The binder, an antibody Fv, covered a surface of thioredoxin made up of the region around its active-site cysteines, neighboring loops and a short helix. Every structure and binding effect described here was computed, not measured.

Target sequence: MALEITDATFEEVVLKSDKPVLVDFWAVWCGPCKMLAPVVSELSADFEGKAVIGKVDVDNNQEFASKYGIRNIPTVLVFKNGEVVGRQVGVAPKKAYEDLINEAL

Starting design: VH: QVQLQQSGPRLVRPSQTLSLTCAISGDSTSTGISIVSWIRQSPSRGLEWLGRTIVYEKTFNYYAVSVKSRITVNPDTSRNQFTLQLNSVTPEDTALYYCAREIQTNGGYTTIDYWGQGTLVTVSS VL: QSALTQPASVSGSPGQSITISCTGTSSDVDIGDGVSWYQQHPDKAPKVLLYDVSKRASGVSSRFSGSKSGNTASLTISGLQAEDQADYHCSSLETIYDRVFGGGTKLTVL

The two are predicted to dock like this:
């Protein structure tokens, strides 16, 4: 189950994490985001203990979507040591996300 | 065939509220989501996006910074209509006003796939 | 003051190819990949030609093509026809929600 990340928790959960963090920027009205949701849930289980897998609802949490220049959804960012090290715009096969996480381990 | 039909007054006095209605018909695609934007066009400013309403389970409204203190867009989903209100108008609000339907693309962006016919609104004493 | 810059006018003769540019207004303003192009004939509402830089809307001739290089998107019209004489507008997304337009380009077919 992907962790829900908010404007209030983003710094602690994502930027200060001692593990890589994958962040799925999404919205309830976004059809492609719904297609990606089960993939993100699988990644959360697959990488438990190795990476943090979370999601940001951009309608209710706009600060970091704006800071990182998110202009389309879904967009996935992978963070390591507080810096973006991976990016996937739009829906991709699960392997693309696995590769981004693995490169950050 | 999707059609956007606009209605509303063509003359509004300064300091009053401009109110326009956009009715959408012919949309057989049932995704449970409606995205409608309001855009105006004038010789001095070209096309100017004013705001967007997204209706999916609940309503999300987004307004351009230039008008956000004066603008309201209200959906009436039972009638598939959207109403624009722009308060405290001045002659600089004189423009051709469009409503427009947006769709989400496979790339995750939005684009306008249908425009209303346009309503020329003059703000004058 | 548009966030996107287009030439005010372009012209071409029937059969030629022409290109209309759309550029972010500074090196810090990224036009992004959500670029759309709209055609507007006199006294008509705009209609979509291209979206997501290069994707053609349904029913749009393959004579219309789009590309992007750096911070500039381009609309190319090949085999120019008299009916192509119109205003052309680009747009992009400043954020997920905020749409911006270029100033528009009047195309004259000579």
């Amino acid at each position: 189950m992907a962790l829900e990340i908010t404007d209030a928790t983003f710094e602690e959960v994502v930027l200060k994490s001692d593990k890589p963090v994958l962040v799925d920027f999404w919205a309830v009205w976004c059809g492609p985001c719904k297609m990606l949701a089960p993939v993100v849930s699988e990644l959360s289980a697959d990488f438990e203990g190795k990476a943090v897998i979370g999601k940001v609802d951009v309608d209710n949490n706009q600060e970091f979507a704006s800071k990182y220049g998110i202009r389309n959804i879904p967009t996935v960012l992978v963070f390591k040591n507080g810096e973006v090290v991976g990016r996937q715009v739009g829906v991709a096969p699960k392997k693309a996300y696995e590769d981004l996480i693995n490169e950050a381990l | 065939q999707v059609q956007l039909q606009q209605s509303g007054p063509r003359l509004v006095r300064p300091s009053q509220t401009l109110s326009l209605t956009c009715a959408i018909s012919g949309d057989s695609t049932s995704t449970g989501i409606s995205i409608v934007s309001w855009i105006r066009q004038s010789p001095s400013r070209g096309l100017e996006w004013l705001g967007r309403t997204i209706v999916y389970e609940k309503t999300f409204n987004y307004y351009a910074v230039s008008v956000k203190s004066r603008i309201t867009v209200n959906p009436d989903t039972s009638r598939n209509q959207f109403t624009l209100q722009l308060n405290s108008v001045t002659p600089e609000d004189t423009a051709l006003y469009y409503c427009a339907r947006e769709i989400q693309t496979n790339g995750g962006y939005t684009t306008i796939d249908y425009w209303g016919q346009g309503t020329l609104v003059t703000v004058s004493s | 003051q548009s966030a996107l810059t287009q030439p005010a006018s372009v012209s071409g003769s029937p059969g030629q190819s022409i290109t209309i540019s759309c550029t972010g207004t500074s090196s810090d303003v990224d036009i992004g990949d959500g670029v759309s192009w709209y055609q507007q004939h006199p006294d008509k509402a705009p209609k979509v030609l291209l979206y997501d830089v290069s994707k053609r809307a349904s029913g749009v001739s393959s004579r219309f093509s789009g590309s992007k290089s750096g911070n500039t998107a381009s609309l190319t019209i090949s085999g120019l026809q008299a009916e192509d004489q119109a205003d052309y507008h680009c747009s992009s997304l400043e954020t997920i929600y905020d749409r911006v337009f270029g100033g528009g380009t009047k195309l004259t077919v000579l």

Numbering runs sequentially along each chain and follows no antibody scheme. In the starting model, target Trp29 lay against heavy-chain Ile33, Ile54, Tyr56 and Phe60, as well as light-chain Ile96. Target Asp59 formed hydrogen bonds with heavy-chain Tyr62 and light-chain Tyr97, while target Arg71 met light-chain Asp30, Glu94 and Ile96. From CDR-H3, heavy-chain Gln104 hydrogen-bonded to the backbone of target Gly31 and Ile73.

Each variant was made from the current lead, meaning the best design up to that point, and compared with it. The starting design was the lead at the outset.

## Light-chain Tyr97Arg

The computed verdict on light-chain Tyr97Arg was reduced binding. The tyrosine, in CDR-L3, had hydrogen-bonded to target Asp59. Arginine might seem a natural partner for that acidic group, but the variant could not be placed reliably on the target. Possibly a flexible, charged side chain was a poor substitute for the aromatic ring. Tyrosine stayed.

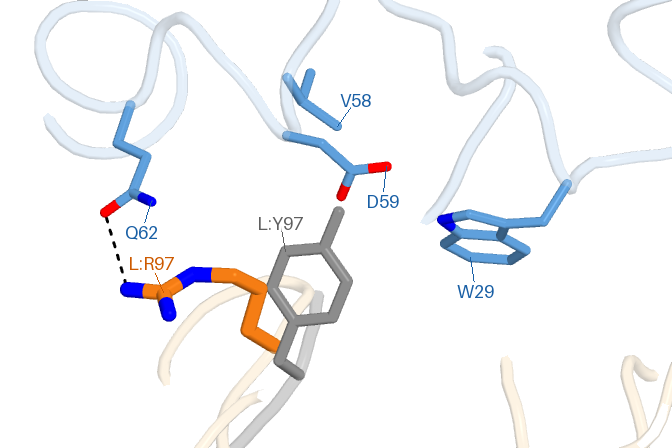
Light-chain Tyr97Arg, with the old side chain in gray, the new one in orange, and target Trp29, Val58, Asp59 and Gln62 in blue. Each close-up shows one of several predicted models, with close polar atoms joined by dashes; a bond that most other predictions lack is treated as absent in the text.

## Heavy-chain Tyr109Arg

Checked in silico, heavy-chain Tyr109Arg looked like a wash. This CDR-H3 tyrosine had rested against target Asn72, and arginine kept that contact while adding a hydrogen bond. Elsewhere, heavy-chain Tyr62 reached target Gln62, but heavy-chain Phe60 and light-chain Ile96 came away from target Trp29. The gains and losses may have canceled, and the substitution was not kept.

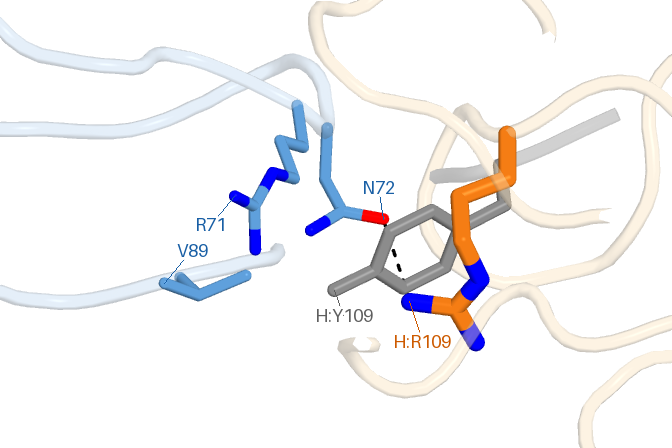
Heavy-chain Tyr109Arg beside target Arg71, Asn72 and Val89.

## Light-chain Gly32Gln

Following light-chain Gly32Gln, the modeled complex showed essentially unchanged binding. Glycine in CDR-L1 had only grazed target Arg71, whereas the longer glutamine lay against it. Other contacts shifted too: a backbone hydrogen bond to that arginine passed from light-chain Asp30 to Asp28, heavy-chain Tyr62 bonded to target Trp29, and heavy-chain Phe60 left target Asp59. This looked like rearrangement without net benefit, and the current lead stood.

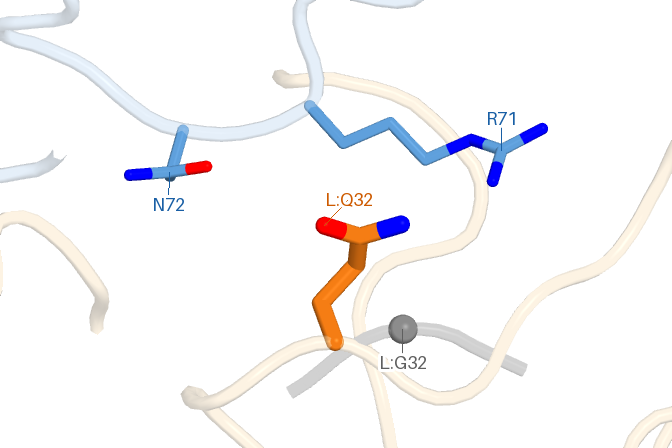
Light-chain Gly32Gln with target Arg71 and Asn72.

## Light-chain Tyr97Gly

The light-chain Tyr97Gly variant was weighed against the current lead, and its predicted binding was judged worse. Glycine removed the whole side chain that had reached target Asp59, and no dependable bound arrangement emerged. Lost bulk and a floppier CDR-L3 were both plausible causes. The substitution was dropped.

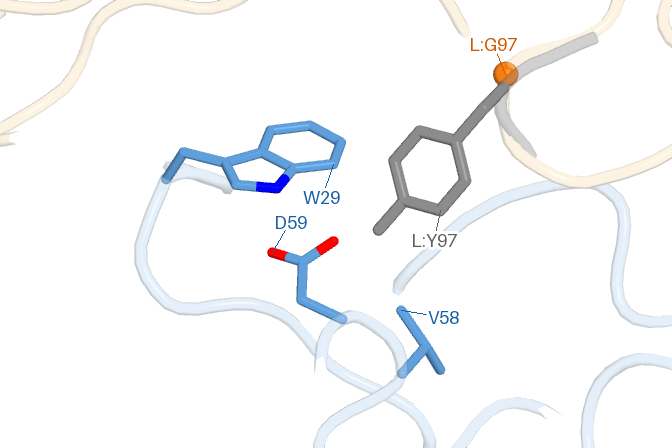
Light-chain Tyr97Gly near target Trp29, Val58 and Asp59.

## Light-chain Gly32His

Given light-chain Gly32His, the binder was expected to hold the target much as before. Histidine, like glycine, only brushed target Arg71. Light-chain Ile96 gained contact with target Ile73, while the backbone of light-chain Asp30 lost its hydrogen bond to target Arg71. Together with the glutamine variant, this suggested a position with room for larger side chains but little use for them. Glycine remained.

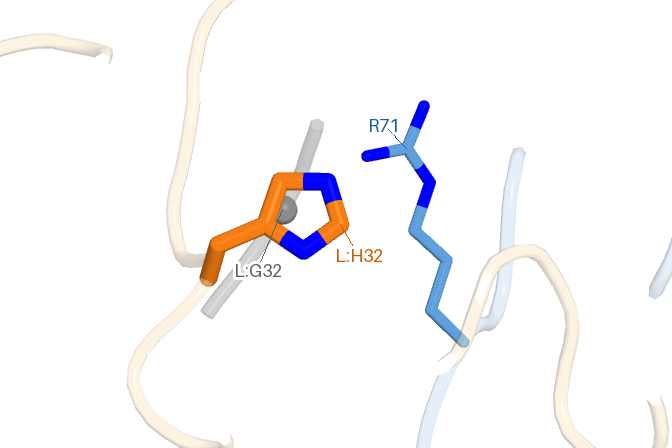
Light-chain Gly32His next to target Arg71.

## Light-chain Tyr97Ile

For light-chain Tyr97Ile, the predicted verdict was sharply reduced binding. Isoleucine replaced the tyrosine facing target Asp59, and the resulting complex was too uncertain to read contacts from. Hydrophobicity alone was apparently not enough here, perhaps because a short, branched side chain cannot match the reach and flat face of a ring. The current lead was retained.

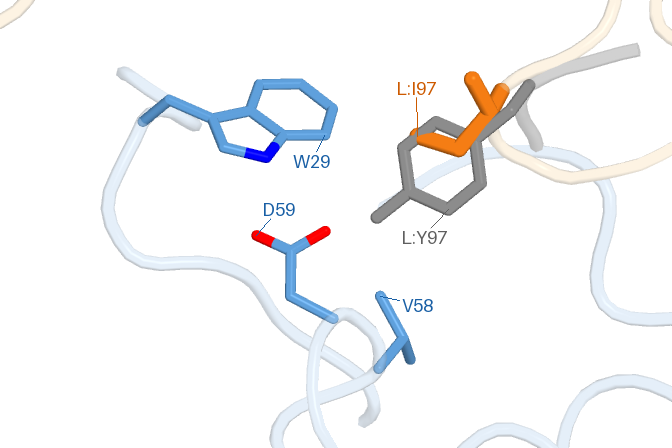
Light-chain Tyr97Ile with target Trp29, Val58 and Asp59.

## Light-chain Ile96Gln

In silico, light-chain Ile96Gln looked like a major downgrade. This CDR-L3 isoleucine had nestled among target Trp29, Val58, Ile70 and Arg71, in largely nonpolar surroundings. The glutamine variant had no trustworthy placement. A likely explanation was the cost of taking an amide out of water without supplying hydrogen-bond partners. It was discarded.

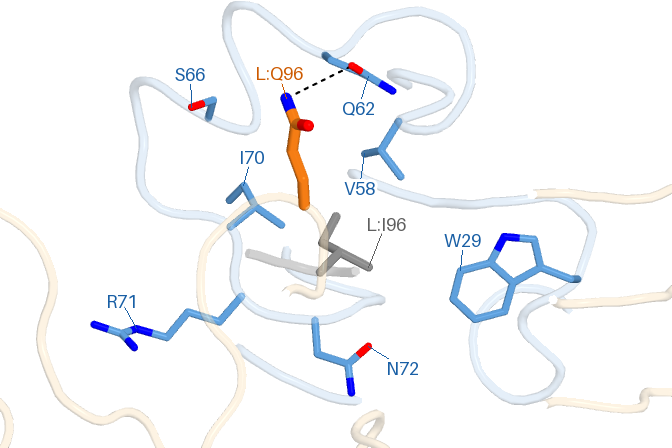
Light-chain Ile96Gln among target residues including Trp29, Val58, Ile70 and Arg71.

## Light-chain Ile96Leu

After light-chain Ile96Leu, the complex showed about the same predicted binding. Leucine still touched target Val58 and Arg71, but traded target Trp29 and Ile70 for Asn72 and Ile73. Hydrogen bonds also appeared between heavy-chain Tyr62 and target Trp29, and between the light-chain Leu93 backbone and target Arg71. The site seemed to accept different branching when size and hydrophobicity were preserved. With no clear gain, isoleucine stayed.

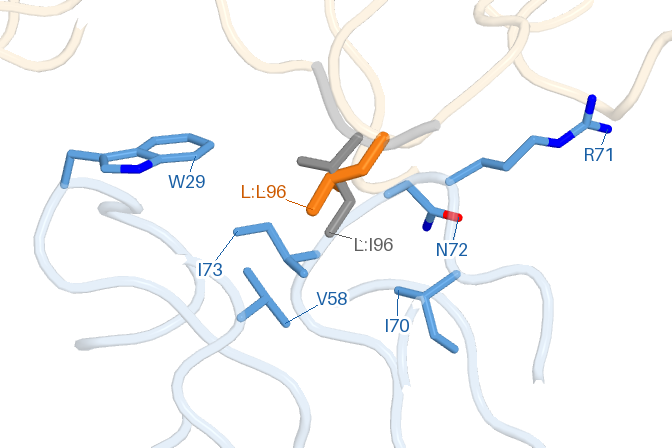
Light-chain Ile96Leu with target Trp29, Val58 and Ile70 through Ile73.

## Light-chain Ile96Arg

Compared with the current lead, the light-chain Ile96Arg variant was judged far worse in computed binding. No credible bound structure was obtained. Arginine would have brought a long, positively charged side chain into isoleucine's nonpolar niche, right beside target Arg71, so charge burial and repulsion could both have contributed. It was not carried forward.

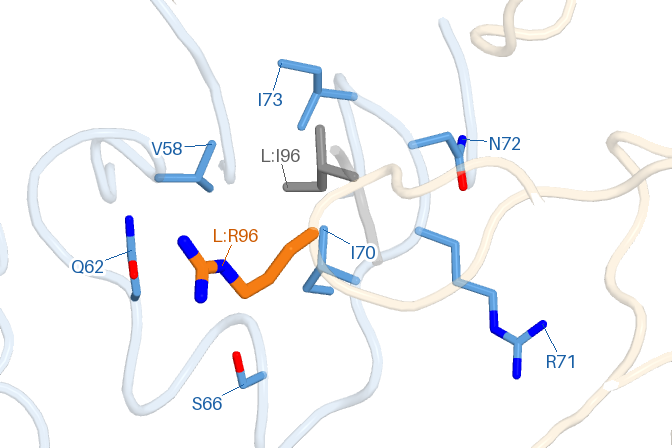
Light-chain Ile96Arg near target residues including Val58, Ile70, Arg71 and Ile73.

## Light-chain Ile96Tyr

With light-chain Ile96Tyr, the binder was predicted to bind the target less well. Its position on thioredoxin was uncertain, so no new contacts could be assigned. A rigid ring tipped with a hydroxyl may have fitted poorly where isoleucine had sat between target Trp29, Val58 and Ile70. The current lead was unchanged.

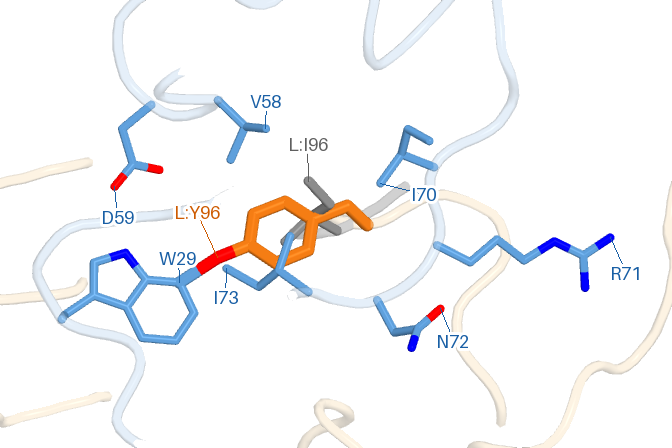
Light-chain Ile96Tyr alongside target Trp29, Val58, Asp59 and Ile70 through Ile73.

## Light-chain Asp30Val

The modeled verdict on light-chain Asp30Val was roughly unchanged binding. This CDR-L1 aspartate had engaged target Arg71 through a salt bridge, a backbone hydrogen bond and packing, while valine made only glancing contact. The contacts did not explain why that loss cost so little, although salt bridges exposed to water often contribute less than their appearance suggests. Aspartate was kept.

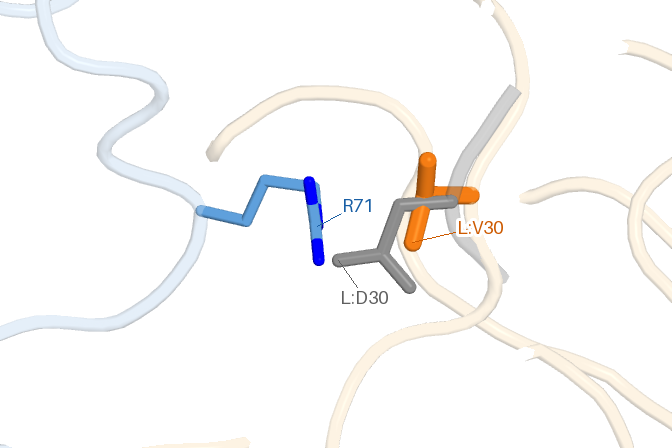
Light-chain Asp30Val beside target Arg71.

## Light-chain Ile96Trp

When checked computationally, light-chain Ile96Trp looked like a downgrade. Isoleucine's contacts with target Trp29, Val58, Ile70 and Arg71 gave way to a complex with no well-defined arrangement. Since tryptophan is largely hydrophobic, size or shape was the likelier problem, in line with the results for tyrosine and leucine. The variant was set aside.

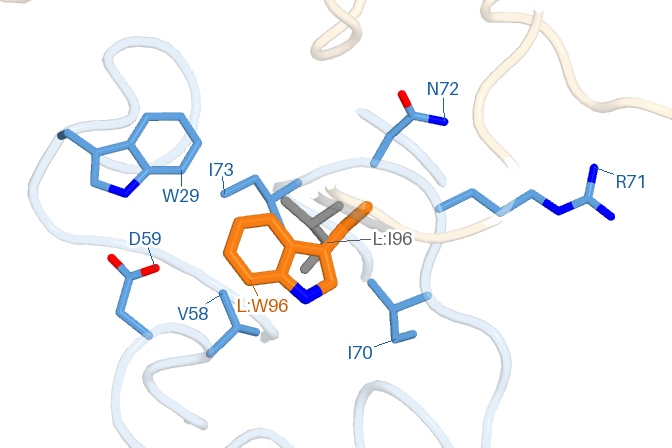
Light-chain Ile96Trp with target Trp29, Val58, Asp59 and Ile70 through Ile73.

## Heavy-chain Ile33Val

Following heavy-chain Ile33Val, the complex showed improved binding in the model. Isoleucine in CDR-H1 had pressed against target Trp29, and valine, one carbon smaller, only skimmed it. The gains appeared on the other chain, where the light-chain Leu93 backbone hydrogen-bonded to target Arg71 and light-chain Ile96 reached target Ile73.

Trimming the side chain may have let the Fv settle more comfortably. However, similar contacts had appeared with light-chain Ile96Leu without benefit, so they were at best a partial explanation. This variant became the current lead.

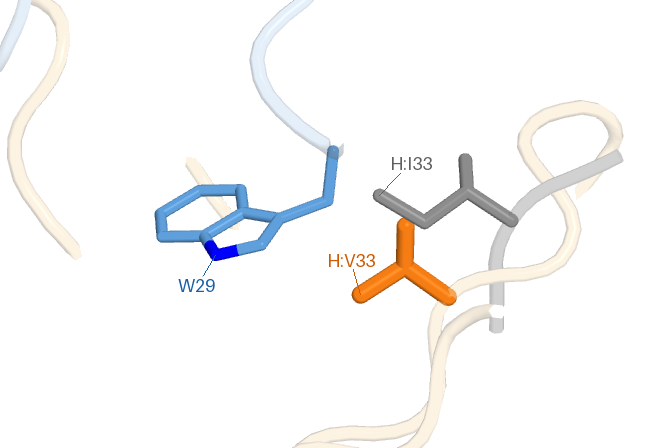
Heavy-chain Ile33Val next to target Trp29.

## Light-chain Tyr97Phe

Set against the new lead, the light-chain Tyr97Phe variant was judged better in predicted binding. In that lead, the tyrosine hydrogen-bonded to the backbone of target Val58, no longer to target Asp59, and lay against target Val58, Gln62 and Ala65. Phenylalanine gave up the hydrogen bond, preserved the packing and extended it to target Ser66.

Since arginine, glycine and isoleucine had all fared worse than tyrosine, the aromatic ring appeared to be what mattered. The hydroxyl may have cost more to strip of water than its hydrogen bond repaid. The substitution joined heavy-chain Ile33Val in the current lead.

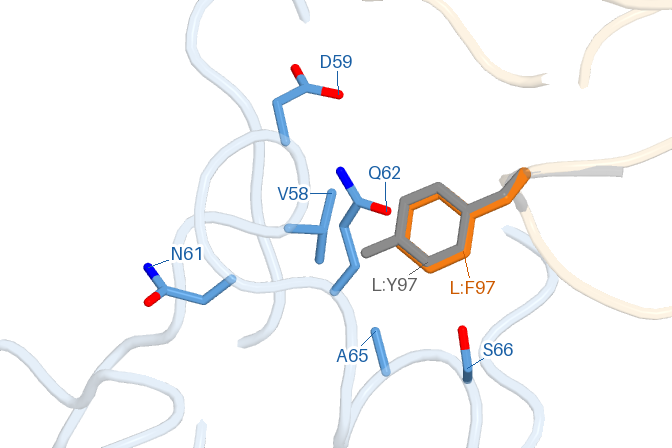
Light-chain Tyr97Phe with target residues including Val58, Gln62, Ala65 and Ser66.

## Heavy-chain Thr110Leu

Once given heavy-chain Thr110Leu, the binder was expected to bind the target far better. Threonine at this CDR-H3 position had made no consistent contact with thioredoxin, whereas leucine reached target Trp29. A longer, nonpolar side chain suits the broad indole ring of tryptophan, and covering more of that ring probably accounted for the large gain. The substitution was added to the current lead.

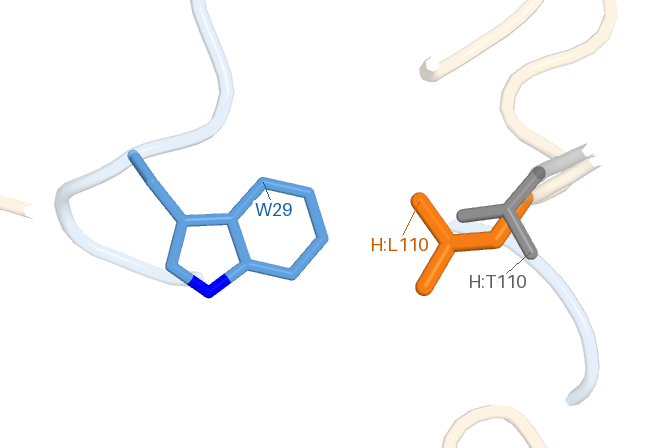
Heavy-chain Thr110Leu beside target Trp29.

## Heavy-chain Gly107Gln

The computed verdict on heavy-chain Gly107Gln was no appreciable change in binding. Both residues hydrogen-bonded to target Asn72 through the CDR-H3 backbone, which likely left the added side chain with little to do. Heavy-chain Phe60 gained contact with target Val28, and heavy-chain Gln104 lost contact with target Trp29. Glycine was retained.

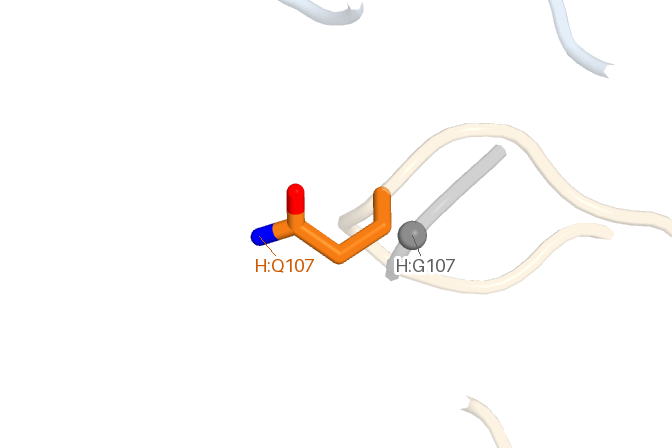
Heavy-chain Gly107Gln, with no target residue near enough to be drawn.

## Light-chain Leu93Ser

Examined in silico, light-chain Leu93Ser looked like a wash. The hydrogen bond from this CDR-L3 position to target Arg71 came from the binder's backbone, and it survived the switch to a small, polar side chain. That probably explained the tolerance, and leucine stayed.

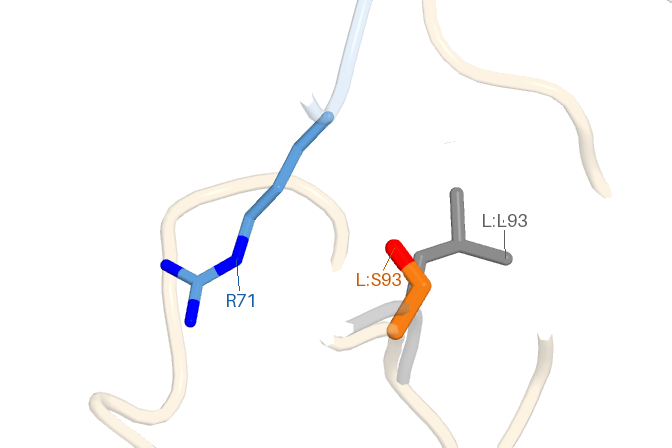
Light-chain Leu93Ser near target Arg71.

## The resulting design and what the predictions favored

The best design overall combined heavy-chain Ile33Val, light-chain Tyr97Phe and heavy-chain Thr110Leu. It was predicted to bind far better than the starting design, and its interface was modeled with confidence.

Final design: VH: QVQLQQSGPRLVRPSQTLSLTCAISGDSTSTGVSIVSWIRQSPSRGLEWLGRTIVYEKTFNYYAVSVKSRITVNPDTSRNQFTLQLNSVTPEDTALYYCAREIQTNGGYLTIDYWGQGTLVTVSS VL: QSALTQPASVSGSPGQSITISCTGTSSDVDIGDGVSWYQQHPDKAPKVLLYDVSKRASGVSSRFSGSKSGNTASLTISGLQAEDQADYHCSSLETIFDRVFGGGTKLTVL

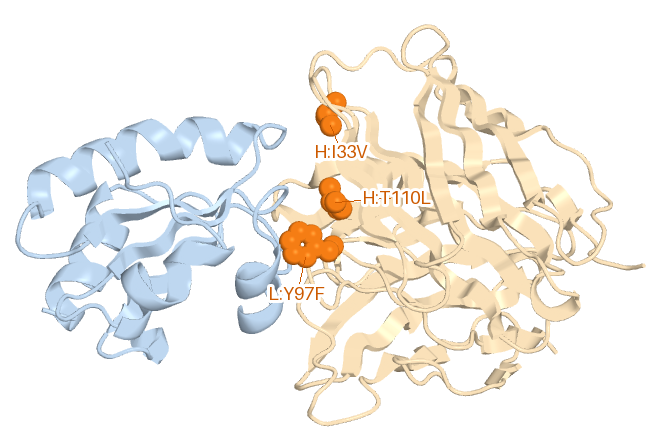
The whole final complex, with thioredoxin in pale blue, the binder in pale orange and side chains that differ from the start as orange spheres.

The predictions favored a hydrophobic collar around target Trp29, supplied in the final model by heavy-chain Val33, Ile54, Tyr56 and Leu110, with heavy-chain Gln104 alongside. Fit seemed to matter more than bulk, since heavy-chain position 33 did better with a smaller side chain and position 110 with a larger one. At light-chain position 97, they favored an aromatic ring, preferably phenylalanine, against target Val58, Gln62, Ala65 and Ser66. Light-chain position 96 called for a medium-sized aliphatic residue, either isoleucine or leucine.

The target loop from Ile70 to Ile73 was held largely by hydrogen bonds involving the binder's backbone, at heavy-chain Gly107 and Gly108 and light-chain Asp30, Leu93 and Ile96. Heavy-chain Tyr56, Tyr62 and Gln104 added hydrogen bonds to target Lys34, Asp59 and Ile73, respectively, although no variant tested their importance.

The substitutions tried at light-chain positions 30, 32 and 93 and heavy-chain positions 107 and 109 made little predicted difference. What the predictions argued against was removing the ring at light-chain position 97, or putting a polar, charged or bulky aromatic side chain at light-chain position 96.